# An antibody Fv against a HepT-like protein

The target is a HepT-like domain-containing protein from Microcystis: MTNLSIQDRINQELNKIFQALQQLEIFLRELSHQSNVMYQNALINSIALNLHGVYTGIERIFEAIAKKIDQRFPTGDKWHRDLLEQMSVDIPRVRKAVITEETRLILDELRRFRQIED

The starting binder is an antibody Fv, numbered sequentially along each chain: VH: EVQLVESGGGLVKPGGSLRLSCAASGFTISDNFMNWVRQAPGKGLEWVGRILPKRYDEPTDYAAPVKGRFTISRDDSKNTLYLQMNSLKSEDTAVYYCTTIVGGSPLAYSMAYWGQGTLVTVSS VL: QSVLTQPPSVSGAPGQRVTISCTGSSSNLGAYYTVYWYQQLPGTAPKLIIYGSSRRVSGVPDRFSASKSGPSASLAITGLQAEDEADYYCQSYDDRLNDAPVFGTGTKVTVL

In silico complex, binder last:
Amino acid sequence: MTNLSIQDRINQELNKIFQALQQLEIFLRELSHQSNVMYQNALINSIALNLHGVYTGIERIFEAIAKKIDQRFPTGDKWHRDLLEQMSVDIPRVRKAVITEETRLILDELRRFRQIED
Amino acid sequence: EVQLVESGGGLVKPGGSLRLSCAASGFTISDNFMNWVRQAPGKGLEWVGRILPKRYDEPTDYAAPVKGRFTISRDDSKNTLYLQMNSLKSEDTAVYYCTTIVGGSPLAYSMAYWGQGTLVTVSS
Amino acid sequence: QSVLTQPPSVSGAPGQRVTISCTGSSSNLGAYYTVYWYQQLPGTAPKLIIYGSSRRVSGVPDRFSASKSGPSASLAITGLQAEDEADYYCQSYDDRLNDAPVFGTGTKVTVL
Repeated sequence: MTNLSIQDRINQELNKIFQALQQLEIFLRELSHQSNVMYQNALINSIALNLHGVYTGIERIFEAIAKKIDQRFPTGDKWHRDLLEQMSVDIPRVRKAVITEETRLILDELRRFRQIED
Repeated sequence: EVQLVESGGGLVKPGGSLRLSCAASGFTISDNFMNWVRQAPGKGLEWVGRILPKRYDEPTDYAAPVKGRFTISRDDSKNTLYLQMNSLKSEDTAVYYCTTIVGGSPLAYSMAYWGQGTLVTVSS
Repeated sequence: QSVLTQPPSVSGAPGQRVTISCTGSSSNLGAYYTVYWYQQLPGTAPKLIIYGSSRRVSGVPDRFSASKSGPSASLAITGLQAEDEADYYCQSYDDRLNDAPVFGTGTKVTVL
């Protein structure tokens, strides 16, 4: 029961992430062929919004894992960073690391990109 | 400030029993993985066993050499971890450390805090 | 009982670089397994210096670094100093042992 519920939520977020990645591919290709400065700025803004959406979707998956599997959610004003760290390590007898250290570093860059108030 | 203080070590004859205590301060032991790790004189580190946090219903796990002879428990009102050692053998002679696995940042499920250890000597 | 394998000793002169290997199997050092490193000075309890396979604990000098690749992990000490003389242990969790902690065999670092 619990696995089916969390799996459905993960699949829904993965679908949203995939859609955002398809949009990013389109906008990046368009940006490489566009010389109009105002259109370039619009494409850059659209790319930024989709990158934020990708990160937010991934974070929602991590929140679900933290709440339903780990049964512990980071507290404090740095919880976004702490959540990434929690996903990057084993929790013995509970689950393996969800992401590698390399992936955590990339996601931490995306986190900082969206962070003014972290 | 986190502190772990082991006590109860000493000299005991083979086949005897001993109970070690680990008094914790600065954190709640029922929220954390608590481990016992031992080190025989001149040897490496050897994991002995653990008790999981209350949120995981507190299972205990033991290394094969001690399974059935050692029992880990804790008293949450005293914030104290115990290791009951029965049927002691000469190969159980070691310094016994209690350690905690601290969840969350910055130490992310590592054995971050160690006591100074208590010596158990099993000798006739 | 199978453990993580480390060289029994390494040595270097002050200022030199030494490395300590830590090797295991897919059940304890696969792609999603993390590695921890501990320093044990003579007569003291072990001290965590590296977590998350490569991250230094606050206060650990920059001359300590670590990496992990497949079933292998490595700790490097550059600018070797006399106070680095200690025993070093890697540690992971072993899937086949119900995620029990597994320590490396230990490496004595000697400063010449």

The site centers on target residues V89 to K96, a loop in which hydrophobic V89, I91 and P92 lie beside charged D90, R93 and K96. It is flanked by the target's D70–R72 stretch and by helices bearing E85 and E101.

All structures and binding effects here are computed, and none has been tested experimentally. Each candidate is compared with the template, the best design up to that point.

## The flanks of the site

Following heavy-chain S105K and light-chain Y36W/N98R, the target is predicted to be bound about as well as by the starting template. Heavy-chain position 105 gives up hydrogen bonds to target D82 and E85, and light-chain R98 brings a like charge near target R93. New light-chain hydrogen bonds to target S88 and D90 may compensate.

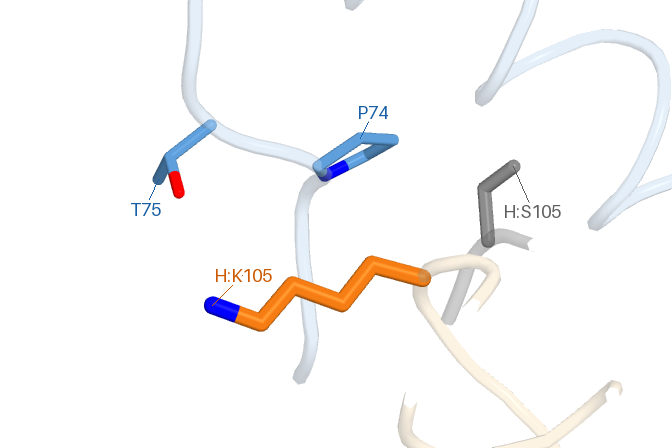
Heavy-chain S105K near target P74 and T75, with the old binder laid onto the new pose; in close-ups, old side chains are gray, new ones orange and target residues blue. In every panel, a dashed line is a polar contact in that particular model; the text follows the consensus of the predictions, so the two can differ.

In the heavy-chain R55S/P59I variant, the binder's predicted hold is essentially unchanged. Serine removes a positive charge near target R72, while isoleucine loosens the packing on target R93. These effects may cancel, or both may be small.

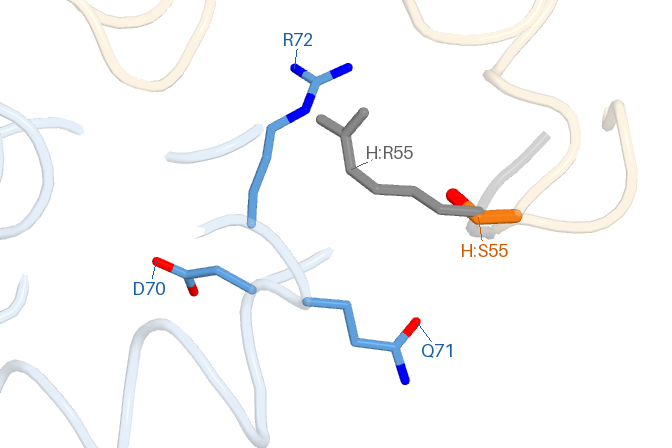
Heavy-chain R55S with target D70, Q71 and R72.

Heavy-chain R55F/A108F with light-chain T34Y is a predicted loss for binding. The model finds no reliable pose, so the new contacts are unknown. In the template, heavy-chain A108 and light-chain T34 both lie against target V89, where aromatic rings may not fit.

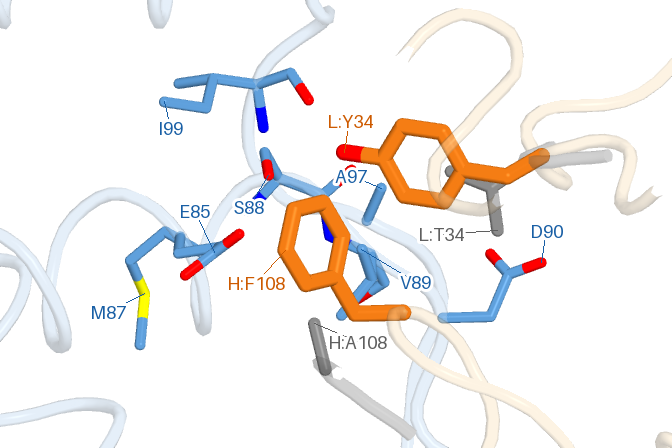
Light-chain T34Y and heavy-chain A108F, laid onto the earlier pose, near target E85, V89 and D90.

The expected effect of heavy-chain D31T/L52F with light-chain S54Y on affinity is detrimental. The pose is again uncertain. Of the original residues, only heavy-chain L52 makes substantial contact, against target R93, so a rigid ring there is a plausible cause.

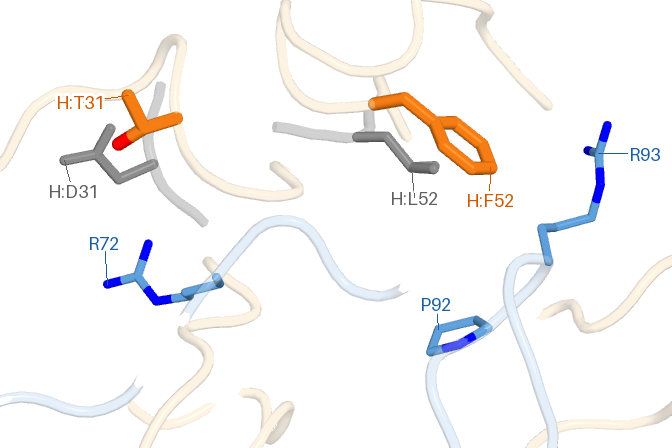
Heavy-chain D31T/L52F with target R72, P92 and R93.

With light-chain S54V/R55K, predicted binding matches the template's. Valine packs on target E101, and lysine keeps the salt bridge to target E85 while adding one to E101. Light-chain Y32, however, leaves target A97 and V98, perhaps offsetting this. The starting design remains the template.

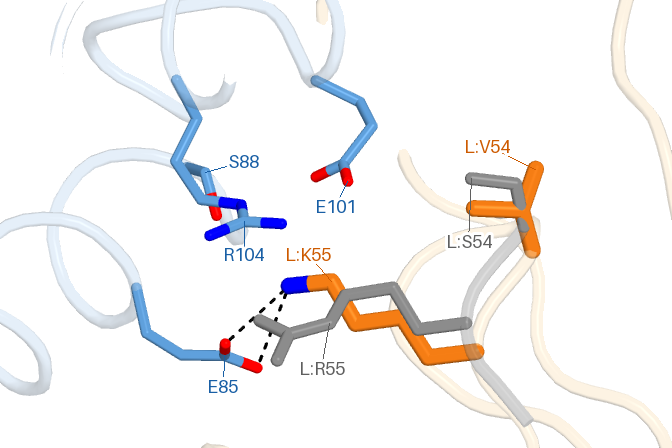
Light-chain S54V/R55K among target E85, S88, E101 and R104.

## Along the central loop

In the variant with heavy-chain R50Y/L52Y and light-chain A31L, the predicted hold is far weaker. Tyrosine at heavy-chain 50 removes a like charge near target R93, but adjacent tyrosines could crowd that arginine. Without a dependable pose, this remains conjecture.

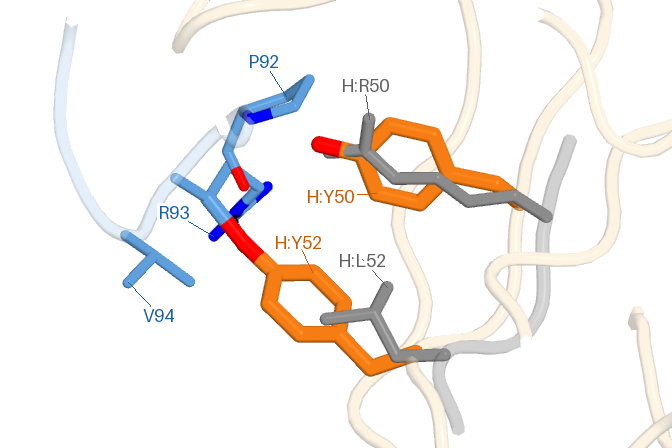
Heavy-chain R50Y/L52Y beside target P92, R93 and V94.

Heavy-chain Y56N with light-chain Y33F/T34E is a large predicted loss, and the complex cannot be modeled confidently. Asparagine may be too short to reproduce the tyrosine's hydrogen bond to the target D70 backbone and its packing on V94. Glutamate at light-chain 34 would also sit near the negative charge of target D90.

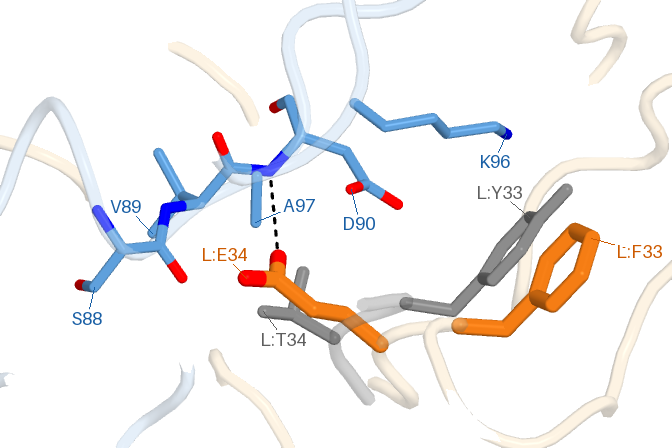
Light-chain Y33F/T34E with target V89, D90 and K96.

Heavy-chain L52Y/R55D with light-chain G52H is expected to harm affinity. No trustworthy pose emerges. Aspartate should suit nearby target R72, but heavy-chain 52 again carries a ring, and histidine adds bulk where glycine only grazes target V89 and E101.

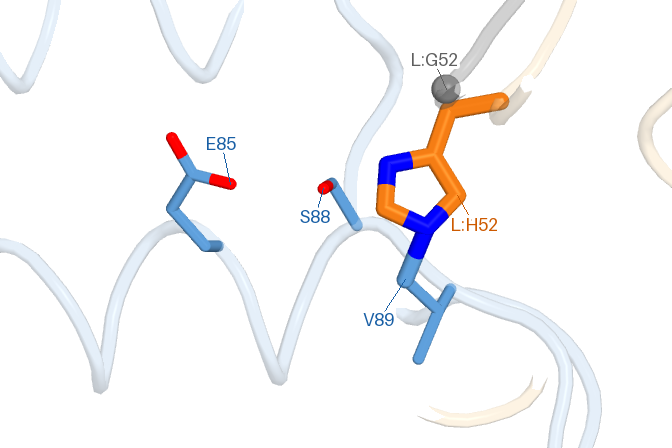
Light-chain G52H near target E85, S88 and V89.

Following light-chain Y33D/Y93R, the target is predicted to be bound less well, in an unresolved pose. The original tyrosines rest on target K96 and P92, respectively. Aromatic rings pack well on proline and on the lysine chain, and charged replacements may forfeit that fit. The template stays.

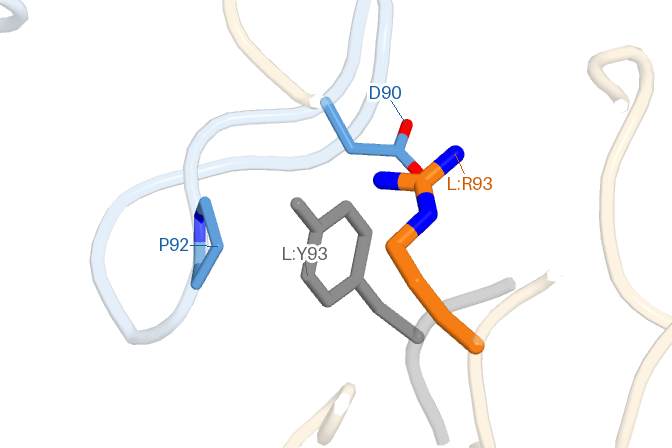
Light-chain Y93R beside target D90 and P92.

## CDR-H3 and CDR-L1

In the heavy-chain R55S/Y109V variant, the predicted hold is stronger. Valine keeps contact with target V89 but releases I91, and the pose shifts. Heavy-chain P106 now meets target Q86, light-chain A31 forms a backbone hydrogen bond with target K96, and light-chain Y33 packs on target D90, while light-chain Y32 leaves target A97–I99. R55S was neutral in its earlier pairing, so the smaller residue at 109 may be what permits this reseating. This candidate becomes the template.

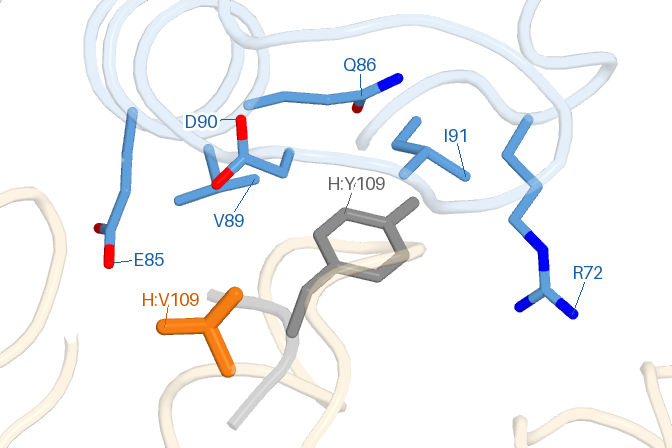
Heavy-chain Y109V with target Q86, V89 and I91.

Heavy-chain G103A/G104R with light-chain Y33F is a large predicted loss. No pose is convincing. The glycines skirt target R72, D90 and I91, where side chains could clash or distort CDR-H3, and arginine could repel R72. Light-chain Y33F also appeared in an earlier large loss, but is never tested alone.

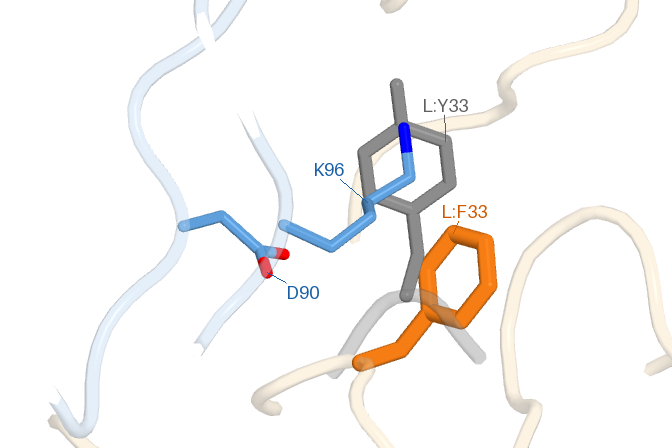
Light-chain Y33F with target D90 and K96.

The expected effect of heavy-chain L107P with light-chain Y33E/T34S is beneficial. Light-chain E33 packs on target A97 and T100 and hydrogen-bonds to the E101 backbone, a reach the aspartate tried earlier may lack. Its own backbone bonds to target D90, and light-chain S34 adds a bond to the D90 backbone. Light-chain Y36 and Y93 lose their D90 contacts, and heavy-chain V109 leaves target V89. Heavy-chain P107 has no lasting contact, so any contribution is probably through loop shape. All these replacements enter the template.

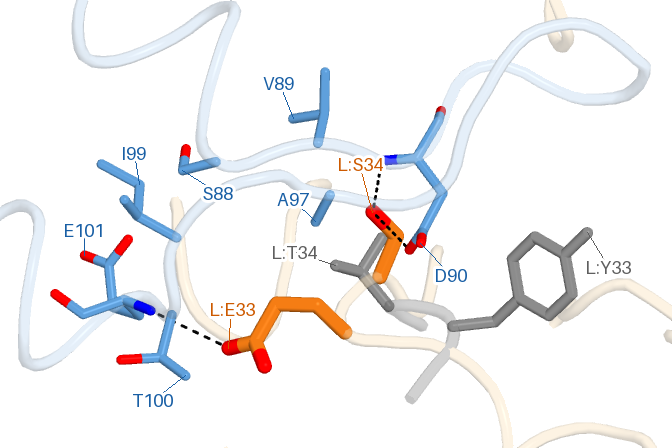
Light-chain Y33E/T34S near target D90, A97, T100 and E101, with the old binder laid onto the new pose.

Following heavy-chain F33V and light-chain A31L/N98Y, predicted binding is far worse. Valine no longer reaches target I91, which the phenylalanine covered. Light-chain L31 trades a backbone hydrogen bond to target K96 for packing, and light-chain Y98 only brushes target R93. The lost hydrophobic contact is a likely contributor.

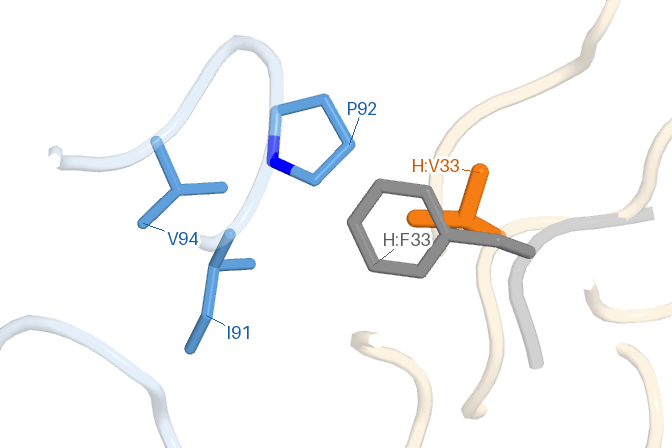
Heavy-chain F33V with target I91, P92 and V94.

## From R72 to R93

In the heavy-chain N32E/Y56R/V109Y variant, the predicted hold is stronger. Heavy-chain E32 forms a salt bridge with target R72, and R56 is long enough to keep the hydrogen bonds to the target I69 and D70 backbone and the packing on V94. The restored Y109 covers target Q86, V89 and I91, while the backbones of heavy-chain G103 and A108 bond to target R72 and E85, respectively. The value of tyrosine at 109 thus seems to depend on the pose and its neighbors. This candidate is the new template.

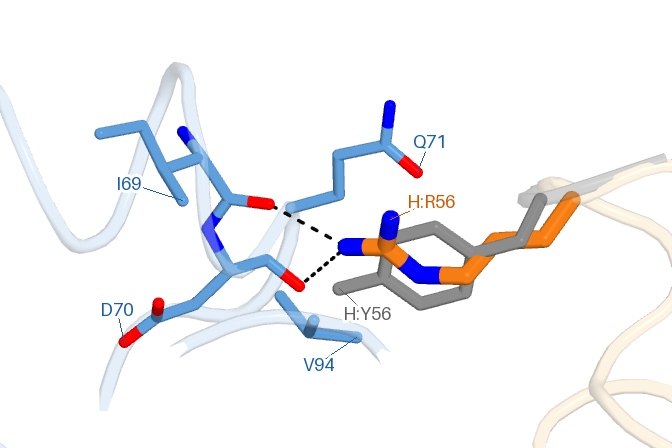
Heavy-chain Y56R with target I69, D70, Q71 and V94.

Heavy-chain F33M with light-chain S34Y is a predicted loss. Methionine touches target P92 instead of I91. Tyrosine reaches target S88 and V89 but keeps only its backbone bond to D90. The CDR-H3 backbone bonds to target R72 and E85 also disappear, suggesting that the disturbance spreads.

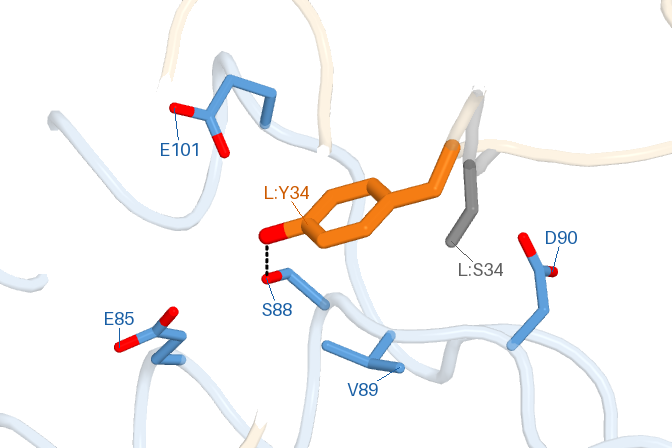
Light-chain S34Y near target S88, V89 and D90.

Heavy-chain A108N with light-chain D95Y/N98Y is expected to lower affinity. Asparagine loses the alanine's packing and backbone bond at target E85. The light-chain tyrosines give up a salt bridge to target K96 and packing on R93, with no firm contact in return.

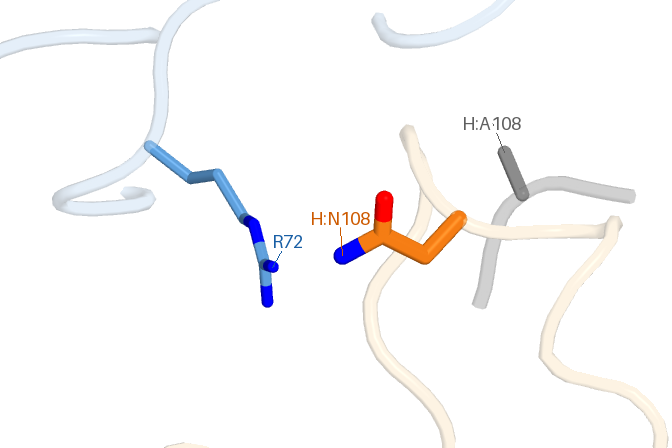
Heavy-chain A108N and target R72, with the old binder laid onto the new pose.

Following heavy-chain R50Y/V102Y and light-chain S34I, the target is predicted to be bound about as well as by the template, which is retained. Heavy-chain Y50 packs on target R93 without repelling it, though the salt bridge from heavy-chain D61 is lost, and Y102 makes no stable contact. Isoleucine exchanges some hydrogen bonding to target D90 for packing on V89. The tolerance of R50Y here points to its partners, notably L52Y, in the earlier large loss.

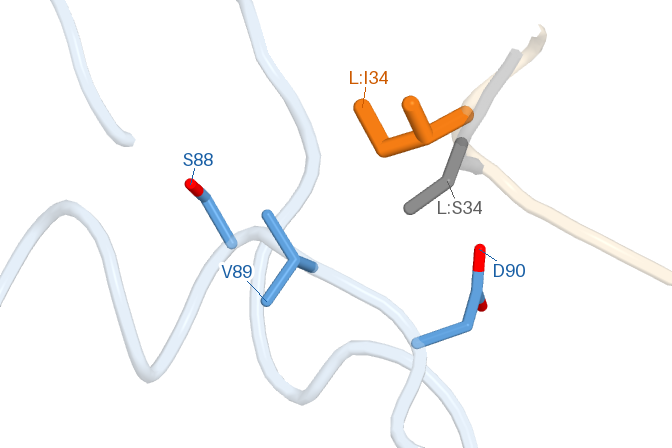
Light-chain S34I with target S88, V89 and D90.

## The interface as a whole

The best design carries heavy-chain N32E/R55S/Y56R/L107P and light-chain Y33E/T34S, and is predicted to bind far better than the start, in a confidently modeled pose: VH: EVQLVESGGGLVKPGGSLRLSCAASGFTISDEFMNWVRQAPGKGLEWVGRILPKSRDEPTDYAAPVKGRFTISRDDSKNTLYLQMNSLKSEDTAVYYCTTIVGGSPPAYSMAYWGQGTLVTVSS VL: QSVLTQPPSVSGAPGQRVTISCTGSSSNLGAYESVYWYQQLPGTAPKLIIYGSSRRVSGVPDRFSASKSGPSASLAITGLQAEDEADYYCQSYDDRLNDAPVFGTGTKVTVL

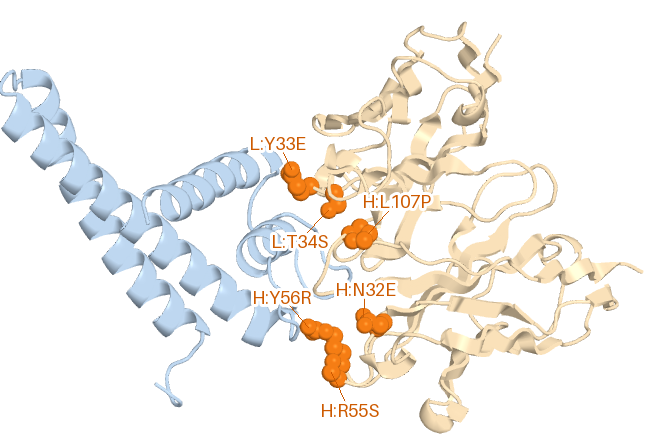
The final complex, with the target pale blue, the binder pale orange and side chains that differ from the start as orange spheres.

Since replacements came in groups, individual preferences are inferences. The predictions favor aromatic cover for target V89, I91 and P92, supplied by heavy-chain F33 and Y109 and light-chain Y93, although position 109 depends on context. They favor acidic partners for the target's basic residues: heavy-chain E32 for R72, heavy-chain D61 for R93 and light-chain D95 for K96. Target E85 pairs with arginine or lysine at light-chain 55.

Hydrogen bonds to the target backbone call for a long donor at heavy-chain 56 and glutamate at light-chain 33. Light-chain 34 suits a compact residue beside target D90, with serine or isoleucine performing similarly. The predictions disfavor rings at heavy-chain 52, tyrosine or glutamate at light-chain 34, loss of the heavy-chain F33 ring, and added bulk at heavy-chain G103, G104 and A108, where CDR-H3 lies close to the target.